# Edits to an antibody Fv directed at the chaperone CesT

A helical leucine, approached by both antibody chains, marked the binding site on the target, the Tir chaperone CesT from Variovorax. All structures and binding effects described here were predicted by computation, and none was measured.

Target sequence: MSEARSPWREQFIDLALELRRQAGKPAASFQDAPDAPIGMKFHLDGVLFQVTHLDGTGTAADRFLLRCHFGPMPADQMDDALEQALSLNLGMARSGSGVLGIDESLDHLVYSCFVSLRGATHENISEALGDLARLAHEWRAAHAVTLH

Starting Fv: VH: DVQLQESGPSLVKPSQTLSLTCSVTGDSRRSRDMSWIRKFPGNRLEYMGYVVTGFFILYNPSLKSRISITRDTSKNQYYLDLNSVTTEDTATYYCANLYNNYWGQGTLVTVSA VL: DIVLTQSPATLSVTPGNSVSLSCRASQSVSNFLHWYQQKSHESPRLLIKAASTLESGIPSRFSGSGSGTDFTLSINSVETEDFGMYFCQQKNFLLVTFGGGTKLEIK

This is the structural model for those sequences.
């Protein structure tokens, strides 16, 4: 009973499958392990997103981790891009919104935040992801970064 | 066309919270992110913060913990709260979309006993 | 933090003459320097973006130059409508600061 899949895990799965469908990706399935992380990756407007539900059974089950890939770190502007990211992190720290970091596997600048499942719908989450995708494109333009 | 309009009280007493609303009309899809900027009586401009979604919000560190910027997507409205105001917070407050170059007309807020 | 220092603080000019306004950054901002005009009781108006690109609808008598730390806004043949405040702004992605402004006034 205490290890049963929470309604939050089910809501996350429904949300993630709808986001995947909107991104034009084939249907997927998730492992049925309520205490293990589950997640998926998808592209929206050429921007890589990853959504992960870390704790399907605990008190943090009402939220999921969102990662938005702004793009590759600009090798010819690395020091400036790193300083900018640290300055942005300082400005975001008081809002509690999220953090910028580097995904070493792709050498990408990535925005990571927790998103509440309380009141989340695929409509309001899709809208917010579209907003973040535009922000990622502004970052790419500012650093002259292009992705396929 | 997009139109931005600031609204709220023109007079706030010291120690209270200044609360402003930015309303977006017209094609709101072209103004879904919002910055707040203020101009002090000496003509100095200060960038206060930015919001694009409920989970990306950036504040000017100089405002410390006094500032809160929020967004209501159902109303196309953006909110600024500045708490514990002093007379030094007297300024004209603007909302702006800096990427698409839309500015509100500004609203003067005076902090006075 | 990046500091933008504008000079002079006040510039008096007779209409028809040309002027140059200076903006100096405390560290390199590449070409991410923008110029605004603000007249009394109006919101700021973008004139020049990315150091030298004239914004649509802005008269060609306005021009911008510079890169790195030293930037100039030039106004050829100042007209009476040009009097007011001029601000430089550093904006690279989301990090935004403004200069202290130059007041352009009639001589």
């Amino acid at each position: 009973m205490s290890e049963a899949r929470s309604p939050w895990r089910e809501q996350f799965i429904d949300l993630a499958l709808e986001l995947r469908r909107q991104a034009g990706k084939p249907a997927a399935s998730f492992q049925d392990a309520p205490d293990a992380p589950i997640g998926m990756k998808f592209h929206l407007d050429g921007v890589l997103f990853q959504v992960t539900h870390l704790d399907g059974t605990g008190t943090a089950a009402d939220r999921f981790l969102l990662r938005c890939h702004f793009g590759p770190m600009p090798a010819d502007q690395m020091d400036d891009a790193l300083e900018q990211a640290l300055s942005l992190n300082l400005g975001m720290a008081r809002s509690g919104s999220g953090v910028l970091g580097i995904d070493e596997s792709l050498d990408h600048l990535v925005y990571s935040c927790f998103v509440s499942l309380r009141g989340a719908t695929h409509e309001n989450i899709s809208e917010a992801l579209g907003d973040l995708a535009r922000l990622a494109h502004e970052w790419r333009a500012a650093h002259a970064v292009t992705l396929h | 066309d997009v139109q931005l309009q600031e609204s709220g009280p023109s007079l706030v007493k010291p120690s209270q919270t200044l609360s402003l609303t930015c309303s977006v009309t017209g094609d709101s899809r072209r103004s879904r992110d919002m910055s707040w900027i203020r101009k002090f009586p000496g003509n100095r401009l200060e960038y206060m913060g930015y919001v694009v979604t409920g989970f990306f919000i950036l504040y000017n560190p100089s405002l410390k913990s006094r500032i809160s910027i929020t967004r209501d997507t159902s109303k196309n409205q953006y909110y600024l709260d500045l708490n514990s105001v002093t007379t030094e917070d007297t300024a004209t407050y603007y909302c702006a979309n800096l990427y698409n170059n839309y500015w509100g007309q500004g609203t003067l807020v005076t902090v006075s006993a | 933090d990046i500091v933008l220092t504008q000079s002079p603080a006040t510039l008096s000019v007779t209409p028809g003459n040309s002027v140059s306004l200076s903006c100096r950054a405390s560290q390199s901002v590449s070409n991410f320097l923008h110029w605004y005009q603000q007249k009394s009781h109006e919101s700021p108006r973008l004139l020049i973006k990315a150091a030298s690109t004239l914004e649509s609808g802005i008269p060609s008598r306005f021009s911008g130059s510079g890169s790195g730390t030293d930037f100039t806004l030039s106004i050829n043949s100042v007209e009476t409508e040009d009097f007011g405040m001029y601000f430089c702004q550093q904006k690279n992605f989301l990090l935004v600061t403004f200069g202290g402004g130059t007041k352009l006034e009639i001589k």

Residues are numbered sequentially along each chain, with HC and LC denoting the binder's heavy and light chains. The leucine was target L135, initially contacted by HC Y50, HC F56, LC F93 and LC L94. Each candidate was built on and compared with the template, the best design up to that point.

## HC D33F + HC Y99F + LC F93L

Carrying HC D33F + HC Y99F + LC F93L, the binder was predicted to be greatly impaired in binding. No reliable complex emerged. HC D33 had grazed target R134, and HC Y99 had met target E138. LC F93 had lain among target F70, Q84, L88, L135, E138 and W139, a pocket that leucine may underfill, although no edit was isolated. The template was kept.

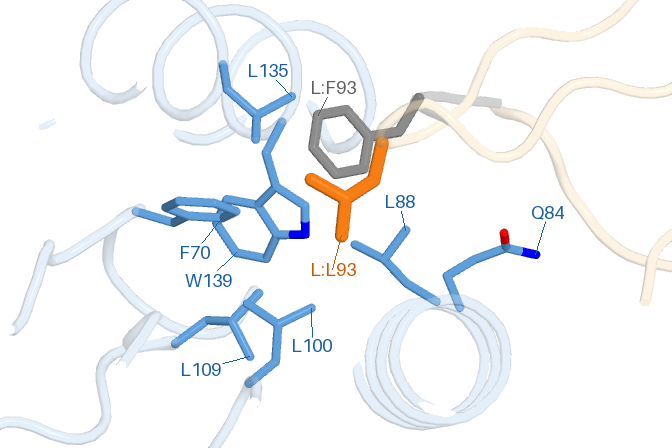
LC F93L near target F70, L88, L135 and W139, with the old side chain gray, the new one orange and target residues blue. These views use one predicted model apiece and draw its polar contacts as dashes; a bond that most other predictions lack is treated as absent in the text.

## HC I57V + HC L58I

HC I57V + HC L58I likely disfavored complex formation. HC V57 preserved the backbone hydrogen bonds to target S95 and S97. HC I58 still met target G91 and M92 but lost target L88, suggesting that a side chain branched nearer the backbone reached this hydrophobic patch less well. Neither edit was tested alone or retained.

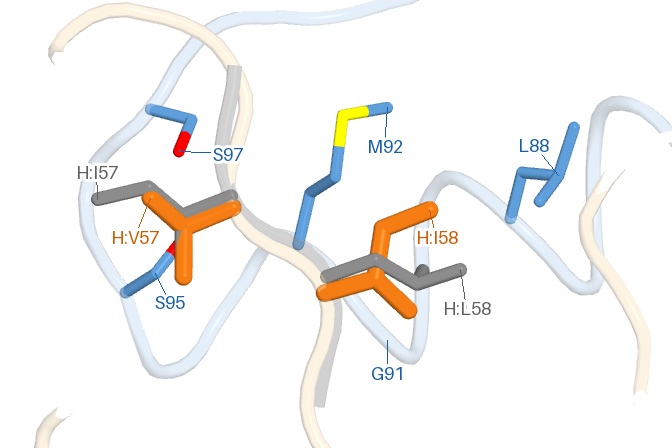
HC I57V + HC L58I with target L88, G91, M92, S95 and S97.

## HC Y50L + LC F32L

The HC Y50L + LC F32L variant and the template were expected to bind about equally. The rings of HC Y50 and LC F32 had rested on target L135 and A142, respectively, and neither leucine made a lasting contact. Those interactions therefore seemed to contribute little. The template stood.

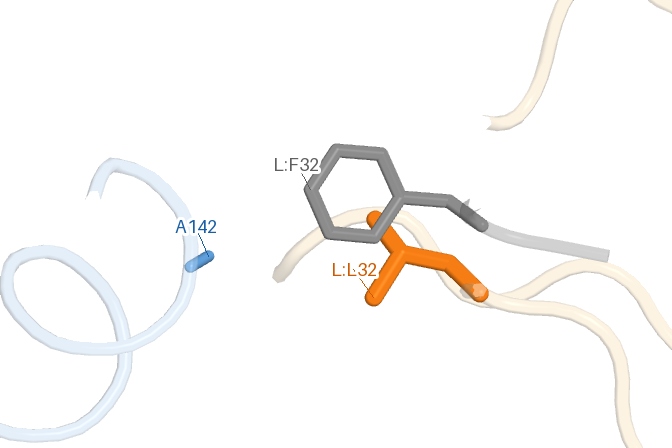
LC F32L beside target A142.

## HC R32F + HC F55L + LC L94V

With HC R32F + HC F55L + LC L94V, predicted binding was severely impaired. The candidate could not be placed with confidence and was dropped. Phenylalanine could not reproduce the salt bridges from HC R32 to target E127 and D131. The other edits shrank HC F55, which had nestled among target L66, C113, V115, A128 and L132, and LC L94, which had touched target L135. Any of these changes may have contributed.

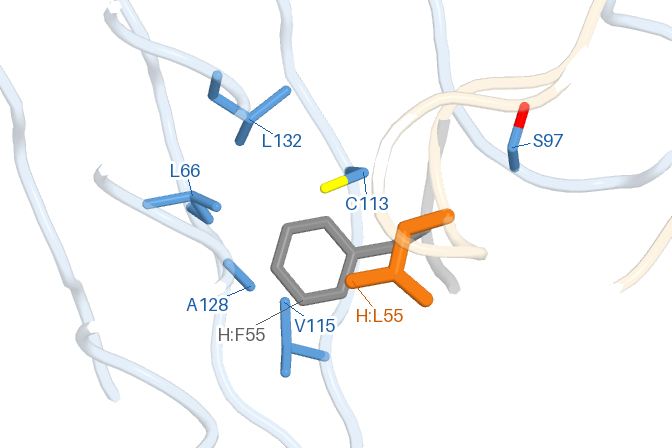
HC F55L overlaid on the template's pose, near target L66, C113, V115, A128 and L132.

## LC F32H

LC F32H likely favored complex formation. Phenylalanine had leaned against target A142, whereas histidine only brushed it, so the contacts did not explain the gain. A smaller, more polar ring may have suited this edge of the interface. The candidate became the template.

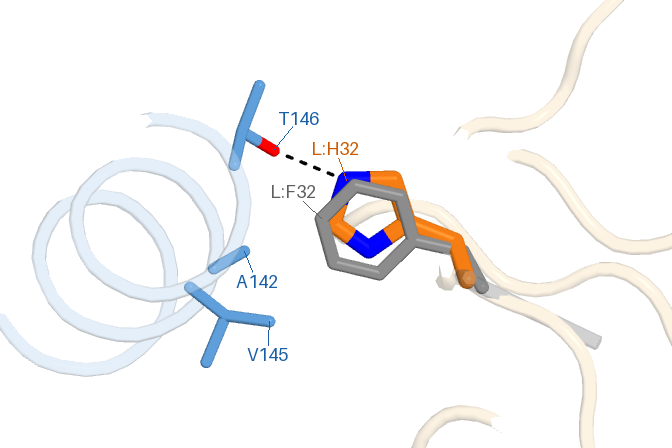
LC F32H with target A142, V145 and T146.

## HC F56Y

The HC F56Y variant was predicted to bind far more weakly than the template. It gave no dependable binding geometry and was discarded. HC F56 had been enclosed by target M92, Y111, L132 and L135. Since only a hydroxyl was added, this largely nonpolar pocket probably lacked the room or the hydrogen-bond partner to accept it.

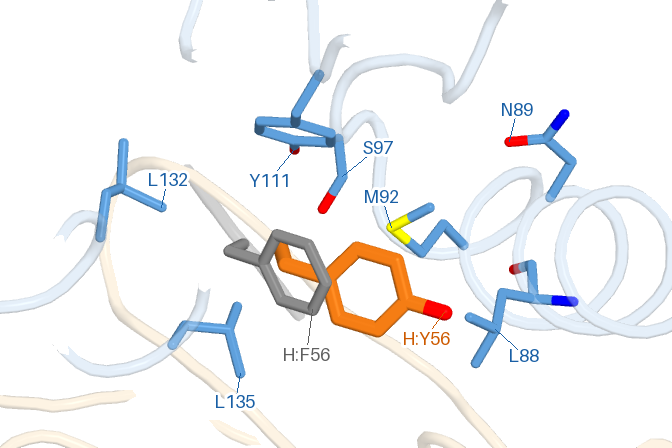
HC F56Y overlaid on the template's pose, among target M92, Y111, L132 and L135.

## HC R30K + HC F55Y + HC Y99P

Carrying HC R30K + HC F55Y + HC Y99P, the binder showed improved predicted binding. HC Y55 kept the backbone hydrogen bond to target Y111 and the packing against target V115 and A128, but lost target L66, C113 and L132. HC P99 met target E138 as tyrosine had, and HC position 30 still made no stable contact. Proline may have stiffened its loop, but the contacts left the gain unexplained. All three edits entered the template.

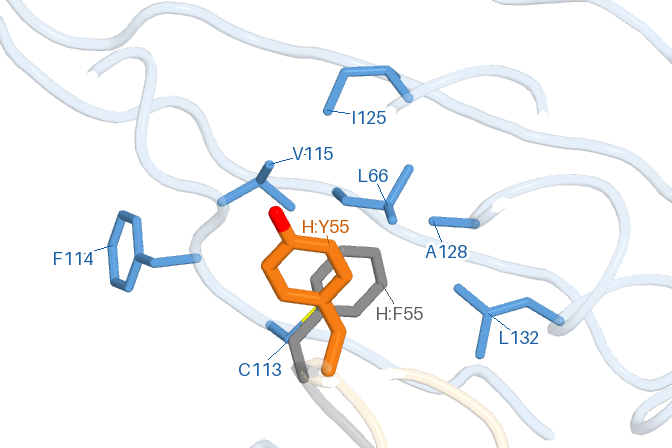
HC F55Y with target L66, C113, V115, A128 and L132.

## HC D33G + HC V52A

HC D33G + HC V52A likely promoted complex formation. HC D33 had by then sat near the like charge of target E138, and glycine, which made no contact, plausibly relieved that repulsion. HC V52 had pressed on target D131, whereas alanine only skimmed target D131 and L135. HC L58 also picked up packing against target M92. The edits, whose effects were not separated, were both carried forward.

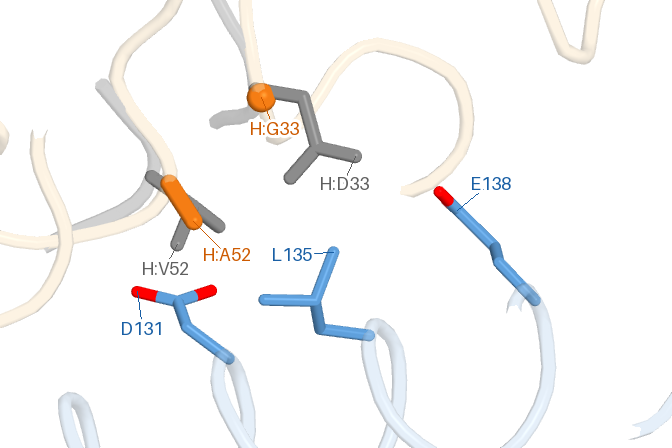
HC V52A + HC D33G with target D131, L135 and E138.

## HC I57F

Against the template, the HC I57F variant was expected to bind more weakly. Phenylalanine shifted its packing from target S95 to G96 and S97, keeping the backbone hydrogen bond to S97 but not to S95. HC Y59 also lost target S95, while HC T53 gained target A128. The ring apparently disturbed the fit along this target loop, and isoleucine was retained.

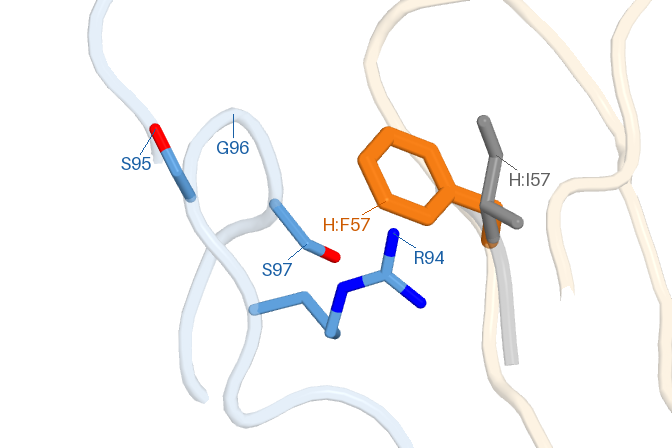
HC I57F beside target R94, S95, G96 and S97.

## HC Y50F + LC N92H

With HC Y50F + LC N92H, predicted binding was essentially unchanged. HC F50 met target L135 as tyrosine had. LC H92 kept the backbone hydrogen bond to target Q84, added a hydrogen bond to the backbone of target A142, and lay against target A142 and H143. These additions brought no net benefit, and the template stood.

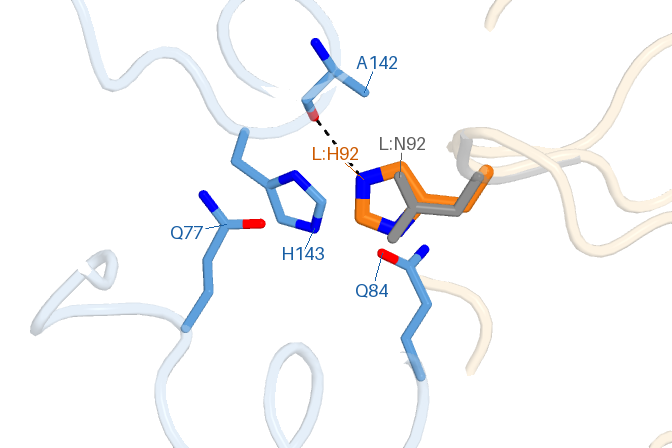
LC N92H with target Q84, A142 and H143.

## HC R32Q + HC F56L + HC Y59T

HC R32Q + HC F56L + HC Y59T likely hindered complex formation. HC Q32 still touched target R134, without arginine's like charge. HC L56 reached the same residues as phenylalanine but perhaps filled the pocket less completely. HC T59 kept the main-chain hydrogen bond with target G91 but lost target S95. Elsewhere, HC K64 lost its backbone hydrogen bond to target R94, and HC T53 gained target A128. No single edit could be blamed, and none was kept.

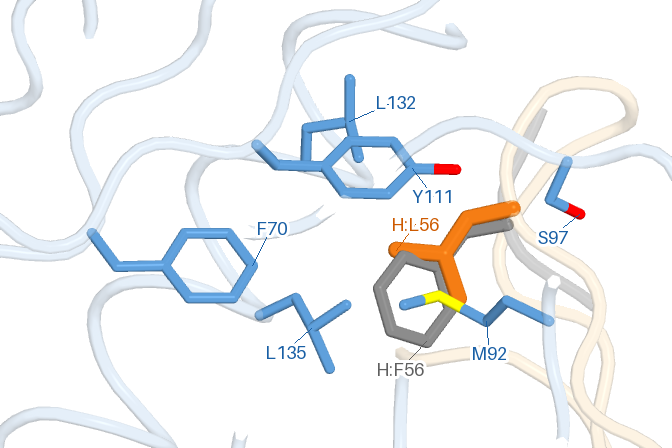
HC F56L among target M92, Y111, L132 and L135.

## HC Y55W + LC L95S

The HC Y55W + LC L95S variant was modelled as binding far more weakly than the template. Tryptophan extended the packing to target L66, Y111, C113 and L132, and its backbone hydrogen bond moved from target Y111 to S97. Its bulk may have displaced its neighbors, since HC T53 and F56 lost target L132 and HC Y59 lost target S95. LC S95 traded leucine's packing on target Q84, S87 and L88 for a hydrogen bond to Q84. New contacts elsewhere, including a salt bridge from HC R71 to target E127, did not compensate, and the candidate was dropped.

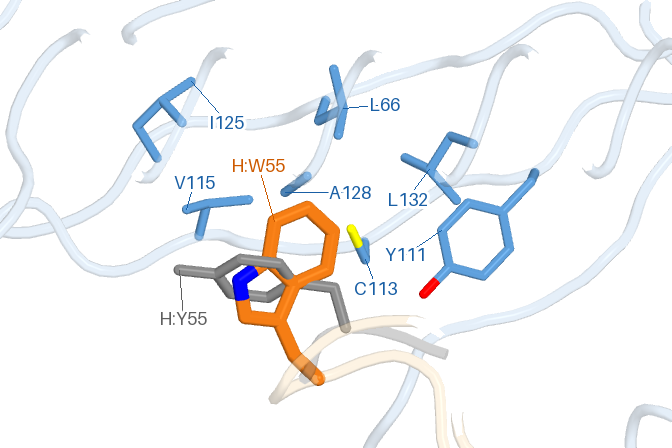
HC Y55W with target L66, Y111, C113, V115, A128 and L132.

## HC T53Y + HC P99G + LC L94S

Carrying HC T53Y + HC P99G + LC L94S, the binder was greatly impaired in predicted binding. Its placement was uncertain, leaving the cause open. Tyrosine may have crowded target D131 and L132, where HC T53 had sat, and glycine may have loosened the loop facing target E138. Serine removed the hydrophobic side chain that LC L94 had laid on target L88 and L135. The template was kept.

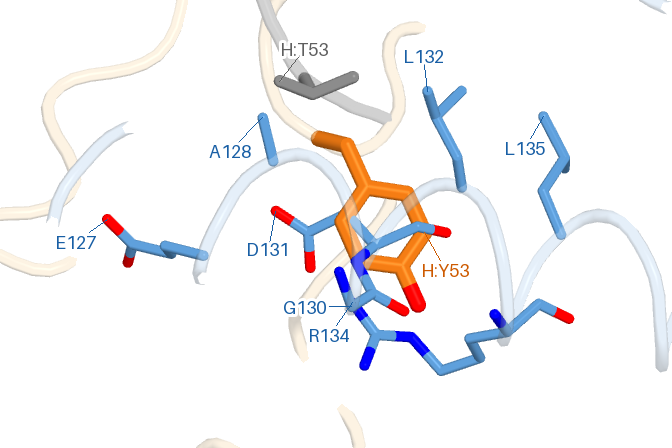
HC T53Y overlaid on the template's pose, near target A128, D131, L132 and L135.

## HC Y50R + HC Y55F + LC F93M

HC Y50R + HC Y55F + LC F93M likely disfavored complex formation strongly. No credible complex was obtained. HC Y55F restored a residue that had supported the starting complex, so suspicion fell more on the other edits. Arginine introduced a charge where tyrosine had met target L135, and flexible methionine replaced the ring beside target F70 and W139. None was adopted.

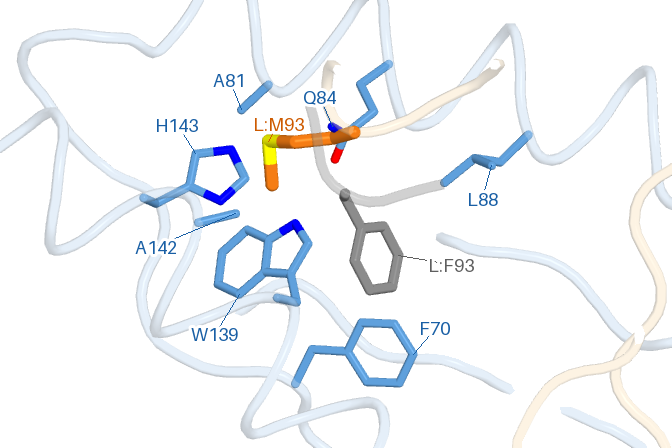
LC F93M overlaid on the template's pose, near target F70, Q84, L88 and W139.

## HC I57K

The HC I57K variant was expected to bind far more weakly than the template. It adopted no well-defined position on the target and was discarded. Isoleucine had rested on target S95 and formed backbone hydrogen bonds to target S95 and S97. A long, charged side chain may have upset that close fit.

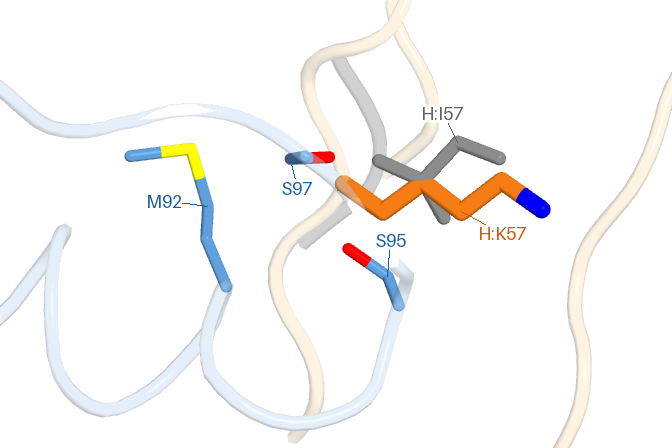
HC I57K overlaid on the template's pose, near target M92, S95 and S97.

## The final design and the target's preferences

The best design combined HC R30K + D33G + V52A + F55Y + Y99P with LC F32H. It had a confidently modelled interface and was predicted to bind far better than the starting Fv.

Final Fv: VH: DVQLQESGPSLVKPSQTLSLTCSVTGDSRKSRGMSWIRKFPGNRLEYMGYVATGYFILYNPSLKSRISITRDTSKNQYYLDLNSVTTEDTATYYCANLPNNYWGQGTLVTVSA VL: DIVLTQSPATLSVTPGNSVSLSCRASQSVSNHLHWYQQKSHESPRLLIKAASTLESGIPSRFSGSGSGTDFTLSINSVETEDFGMYFCQQKNFLLVTFGGGTKLEIK

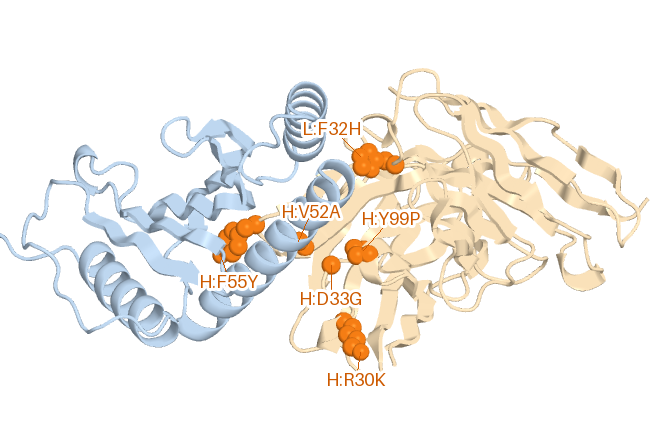
The final complex, with the target pale blue, the binder pale orange and side chains that differ from the start as orange spheres.

The predictions favored a hydrophobic core over target L88, M92, L132 and L135. Phenylalanine suited HC 56 and LC 93, and leucine suited HC 58, LC 94 and LC 95, although only HC 56 among these was tested alone. Compact, nonpolar HC I57 and the backbone of HC Y59 held the neighboring stretch from target G91 to S97. HC 55 accommodated phenylalanine or tyrosine, and HC R71 paired with target D131.

Around this core, the predictions favored histidine at LC 32 and, within combined edits, proline at HC 99 and small, uncharged residues at HC 33 and 52. They argued against a hydroxyl on HC F56 and against an aromatic or lysine side chain at HC 57. More tentatively, they disfavored an acid near target E138, added bulk at HC 53, tryptophan at HC 55, and smaller or polar replacements in the hydrophobic LC 93–95 segment.